# A minibinder against a glycerol dehydratase-reactivating factor subunit

The surface covered by the binder combines nonpolar side chains from a helix, strands and loops with polar groups, notably glutamine and arginine. It belongs to the probable glycerol dehydratase-reactivating factor small subunit of *Citrobacter freundii*.

Target sequence: MSLSSPGVHLFYHSRWQGTRVLDELCWGLEEQGVPCRAICCDDHDCALALGKLAAKSSTLRVGLGLNATGDIALTHAQLPEDRALVCGHTRAGTAQIRTLGANAGQLVKVLPFSEIK

Starting binder, 92 residues: SRKEVERRVKQIMKDMKEINKKVDAGEVTKKVIKKIERLIEDIEEFLKENEHEMIRNVSYVFAQKRIEKLESYGPEYAKVVKKLKKLKKALN

Binder helix 1 initially laid M13, M16 and N20 against target V110. On helix 3, M54, N57, Y60 and V61 covered a patch including target L79, V86, L107 and L111, while K65 and E68 hydrogen-bonded to target Q78. All structures and binding effects here are computed and await experimental testing.

Each variant was built on and compared with the running best, and mutations were carried forward only where stated. Residues belong to the binder unless assigned to the target.

## R66I

Computed binding went down with R66I. On helix 3, arginine had rested against target P112, whereas isoleucine found no steady partner. Neighboring K65 also lost its hydrogen bond to target Q78.

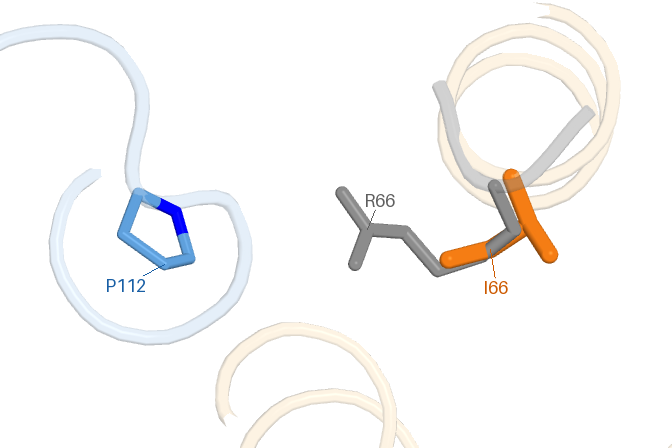
R66I near target P112, with the old side chain gray, the new one orange and target residues blue. Only one of the repeated predictions is pictured each time, with dashes for its possible hydrogen bonds; only those that persist from model to model count as bonds in the text.

## N92Q

Predicted binding was probably weaker with N92Q. The terminal asparagine had grazed target P80 and R83; the longer glutamine grazed only the latter. Elsewhere, M16 and N20 lost interactions with target V110.

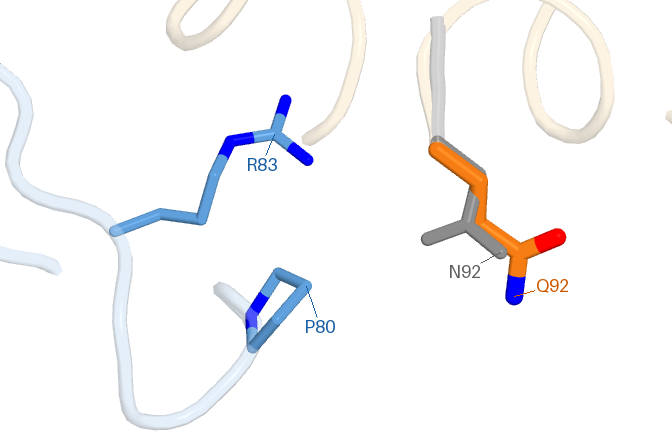
N92Q beside target P80 and R83.

## K65G

K65G outperformed the starting design in silico and became the running best. Lysine had hydrogen-bonded to target Q78 and lain against target P112, both of which glycine scarcely reached. Those interactions were apparently dispensable, though the contacts do not explain the gain.

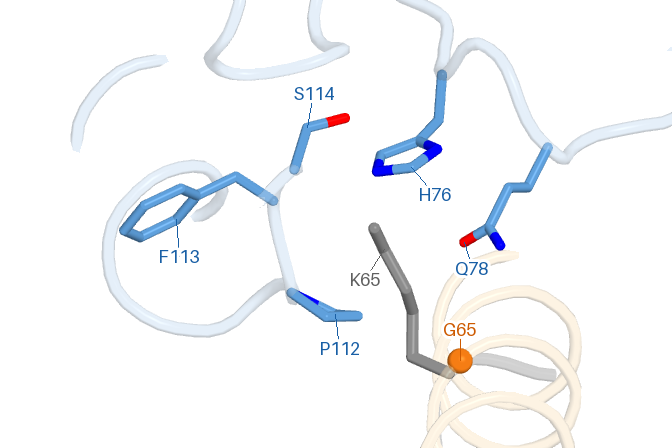
K65G with target H76, Q78 and P112.

## R66F

R66F slightly reduced predicted binding. Where arginine now only brushed target P112, the aromatic ring settled against target P112 and F113. M54 lost target V86 and Q64 lost target Q78, perhaps offsetting the added nonpolar contact.

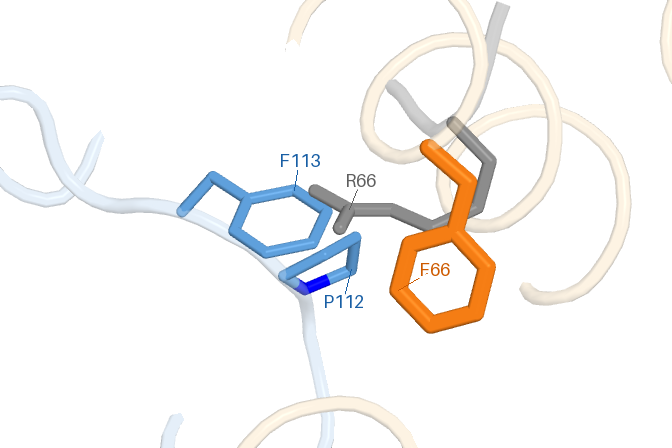
R66F near target P112 and F113.

## M13L/G65K

Predicted binding was essentially unchanged by M13L/G65K. Leucine kept methionine's contact with target L107 and added target V110, while the restored lysine hydrogen-bonded to target Q78 and the backbone of target P112. The separate effects of the two mutations remained unresolved.

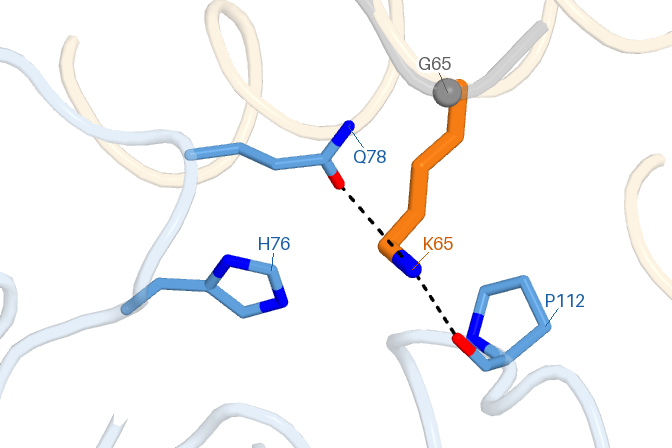
G65K with target H76, Q78 and P112.

## M54F

M54F was predicted to destabilize the complex. Methionine had bridged target V86 and L107, but phenylalanine retained only the latter. A rigid ring may follow this surface less well than a flexible chain.

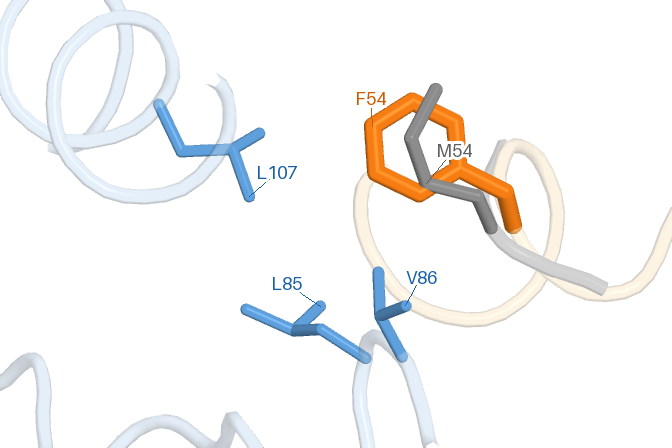
M54F beside target L85, V86 and L107.

## V61L

Computed binding held about level with V61L. Like valine, leucine met target H76, L79 and L111, but it traded target P112 for target Q78 and L85. This largely nonpolar site seemed to accommodate the extra carbon without rewarding it.

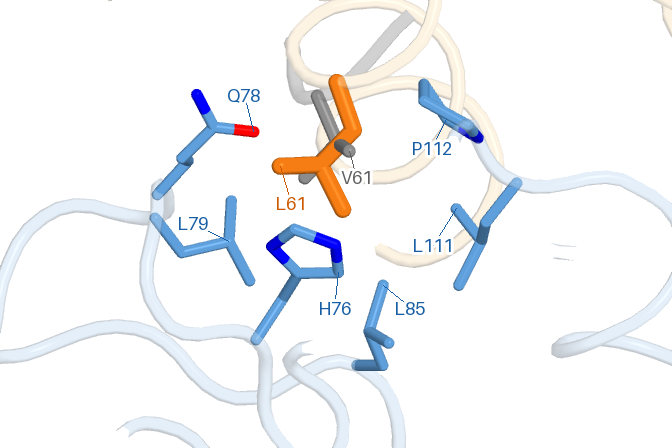
V61L among target H76, L79, L85 and L111.

## M54W

The M54W variant underperformed in silico. Tryptophan kept target V86 and L107 and also reached target L74 and N103, but N57 lost its hydrogen bond to target R83. The bulky ring may have gained contacts at its neighbor's expense.

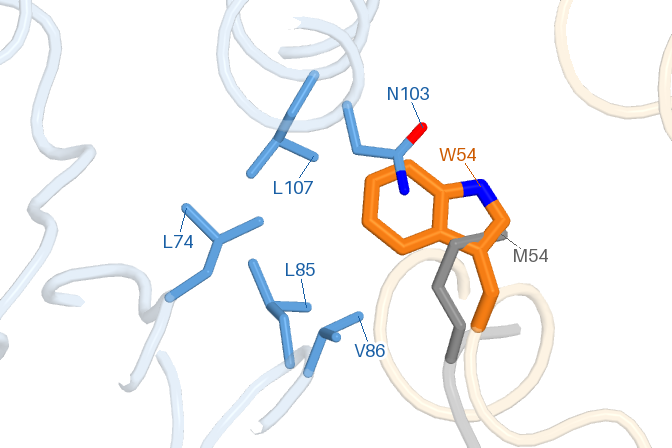
M54W with target L74, V86, N103 and L107.

## M13L/D24E

Together, M13L/D24E made predicted binding slightly weaker. Position 13 shifted from target L107 to target P112, and neither acid at position 24 had a lasting partner. N20 lost its hydrogen bond to the backbone of target V110, suggesting that helix 1 sat differently.

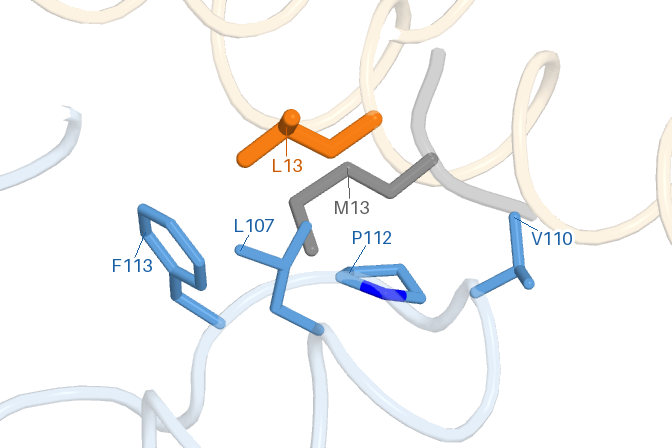
M13L near target L107, V110 and P112.

## M13E

M13E left predicted binding much the same. Methionine had touched target L107, whereas glutamate lay against target V110. Tolerance of a charge suggests that this position did not depend on a nonpolar side chain.

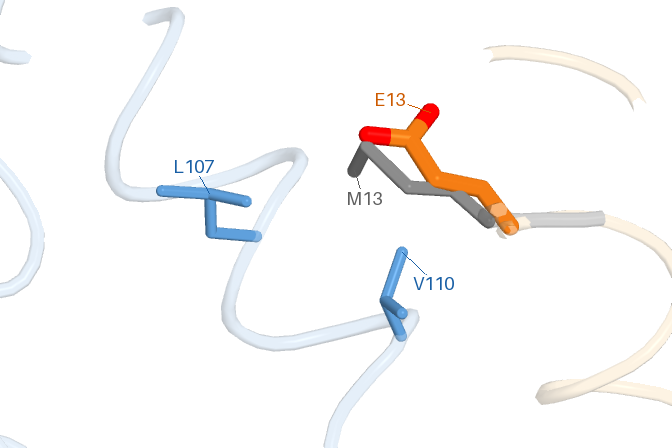
M13E beside target L107 and V110.

## N57E/K79D

With N57E/K79D, computed binding fell. Glutamate formed a salt bridge with target R83 but gave up asparagine's hydrogen bond to the backbone of target A84. Position 79, on binder helix 4, had no steady target contact before or after, although an indirect effect remained possible.

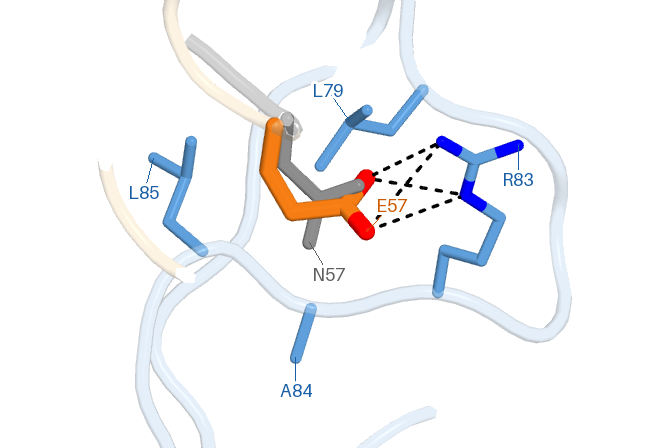
N57E with target L79, R83, A84 and L85.

## V61I/G65K

Predicted binding was reduced by V61I/G65K. Isoleucine exchanged valine's contact with target P112 for target L85. Lysine, replacing a barely engaged glycine, met target L111 without regaining its bond to target Q78. Two enlargements a helical turn apart may have crowded the interface.

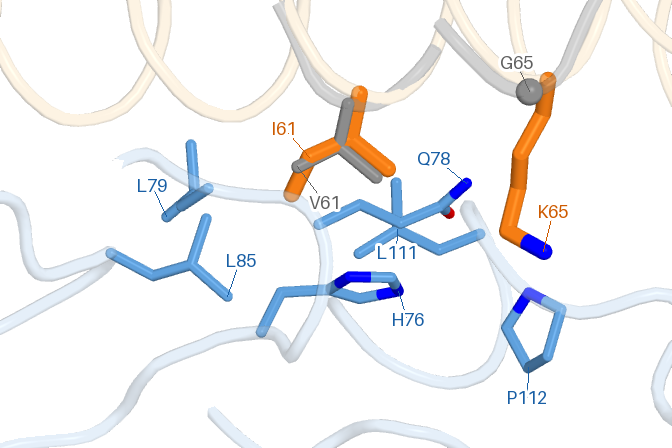
V61I/G65K among target H76, Q78, L85 and L111.

## F62W/R66I

F62W/R66I was predicted to stabilize the complex, and both mutations joined K65G in the running best. Phenylalanine had lacked a steady partner, but the larger tryptophan reached target P112, as did N20. Position 66 only skimmed that proline before and after. Aromatic faces pair well with proline rings, a plausible explanation, but F62W was never tested alone.

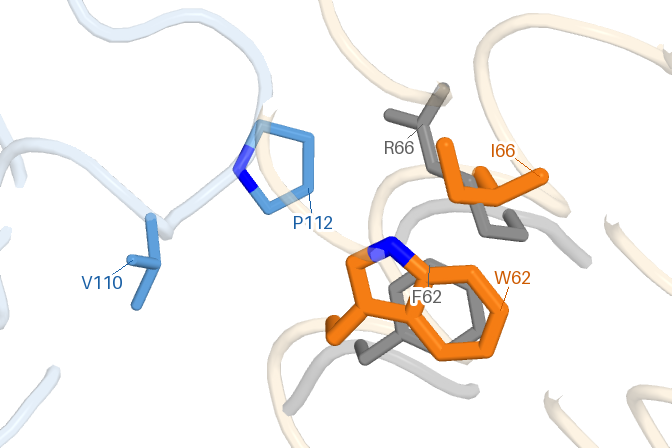
F62W/R66I near target V110 and P112.

## Q64H

Q64H made little difference to computed binding. Histidine turned a glancing contact with target Q78 into a hydrogen bond. However, E68 lost its own bond to that residue and W62 left target P112, so the changes may have canceled out.

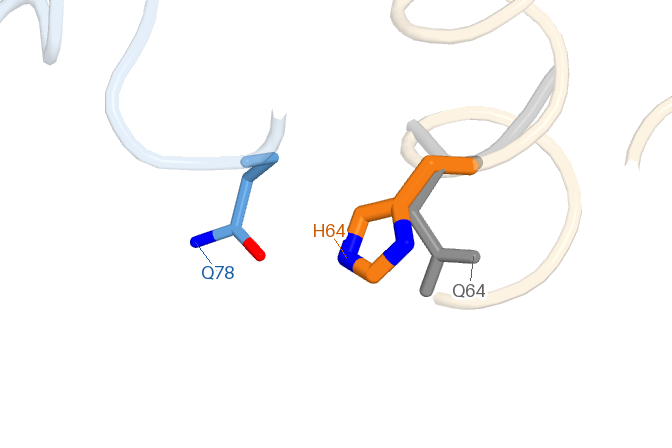
Q64H beside target Q78.

## E68M

E68M probably underperformed in silico. Glutamate had made a salt bridge with target R61, hydrogen-bonded to target Q78 and touched target F113. Methionine merely brushed the glutamine, and its uncharged side chain seems a poor match for those polar partners.

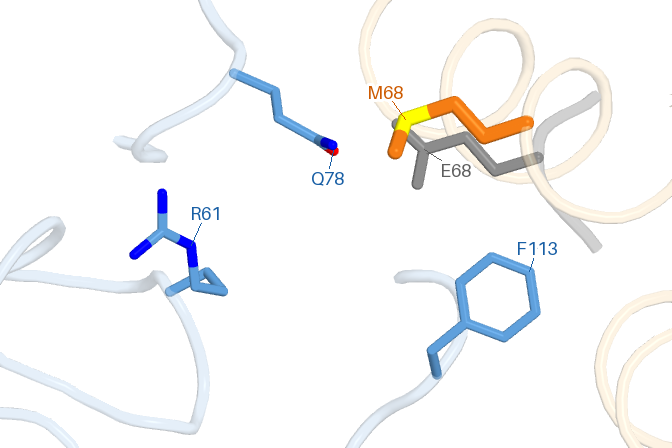
E68M with target R61, Q78 and F113.

## N57M

Predicted binding stayed about the same with N57M. Methionine gave up the hydrogen bonds to target R83 and A84 but added contact with target L85. That nonpolar contact, and a new salt bridge between E53 and target R83, may have compensated.

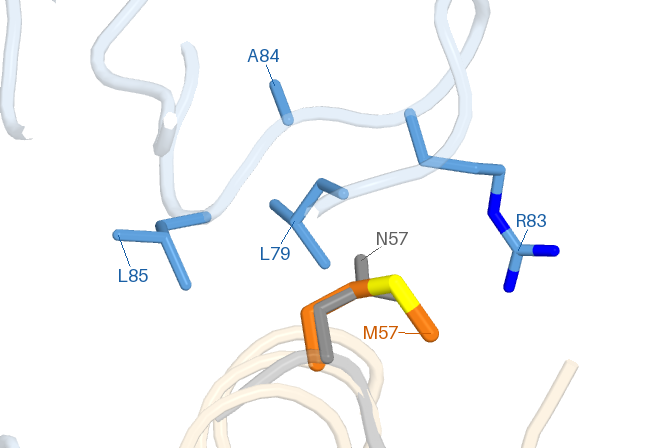
N57M among target L79, R83, A84 and L85.

## N57E

On its own, N57E weakened predicted binding. Again a salt bridge to target R83 appeared and the bond to the backbone of target A84 vanished. Unlike asparagine, glutamate cannot donate a hydrogen bond, and unlike methionine, it may pay a price for placing a charge against target L79 and L85.

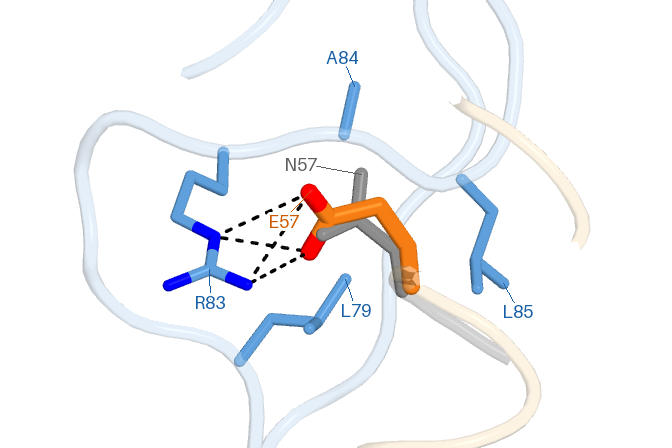
N57E beside target L79, R83, A84 and L85.

## D24E

Computed binding went up with D24E, which was kept in the running best. Aspartate had hardly reached target F113, whereas glutamate lay against the ring, presumably thanks to its extra methylene. That contact was absent in the earlier M13L/D24E variant, so the benefit appears to depend on surrounding residues.

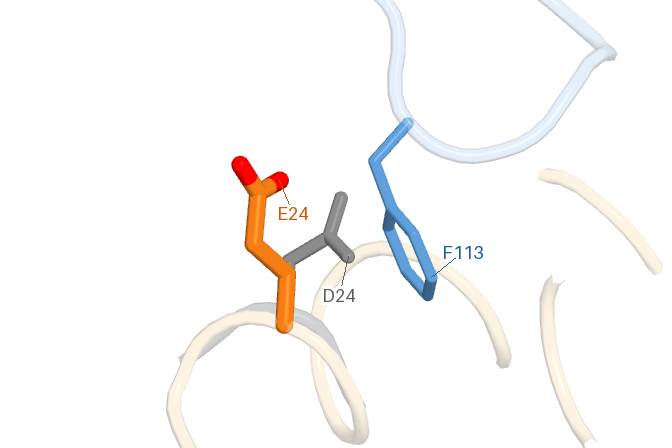
D24E near target F113.

## V61N/E68H

Predicted binding was far weaker with V61N/E68H. Valine had covered target H76, L79 and L111, and glutamate had engaged target R61 and Q78. The variant could not be placed reliably on the target, so its contacts are unknown. Removing a nonpolar anchor and a charge pair together may have been too costly.

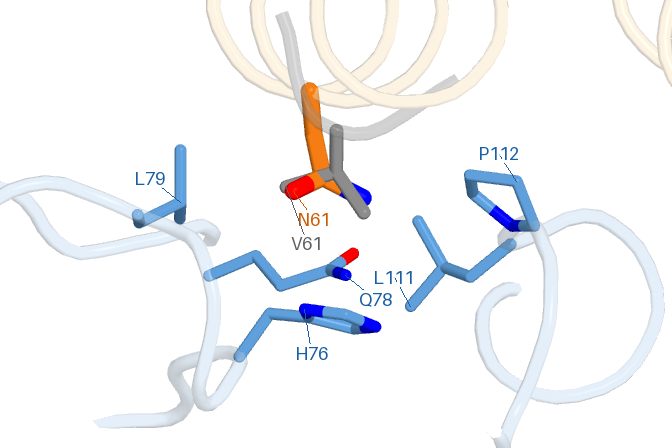
V61N with target H76, L79 and L111.

## The resulting design and the target's preferences

The best design overall carried D24E/F62W/K65G/R66I and far outperformed the start in silico, with moderate confidence in its modelled interface.

Final sequence: SRKEVERRVKQIMKDMKEINKKVEAGEVTKKVIKKIERLIEDIEEFLKENEHEMIRNVSYVWAQGIIEKLESYGPEYAKVVKKLKKLKKALN

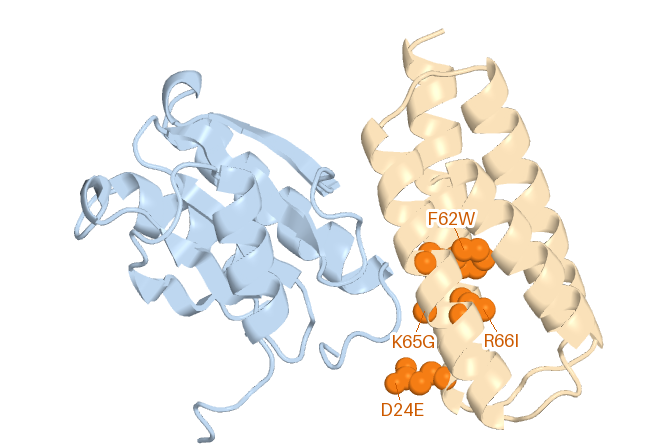
The final complex, with the target pale blue, the binder pale orange and side chains that differ from the start as orange spheres.

The predictions favor an interface carried by binder helix 3. Its nonpolar center uses a flexible methionine at 54 against target V86 and L107, Y60 against target L79 and P80, and valine or leucine at 61 against target H76, L79 and L111. Position 57 suits a neutral residue, asparagine or methionine, while 68 probably prefers glutamate for target R61 and Q78.

Around target P112 and F113, they favor glycine at 65, tryptophan at 62 together with isoleucine at 66, and, in that setting, glutamate at 24. Helix 1 also supplies the N20 hydrogen bond to the backbone of target V110, while positions 13 and 64 appear more tolerant.

The predictions argue against aromatic rings at 54, glutamate at 57, R66I alone in the starting design, and the pairs V61I/G65K and especially V61N/E68H. An added contact, even a salt bridge, did not by itself ensure stronger predicted binding.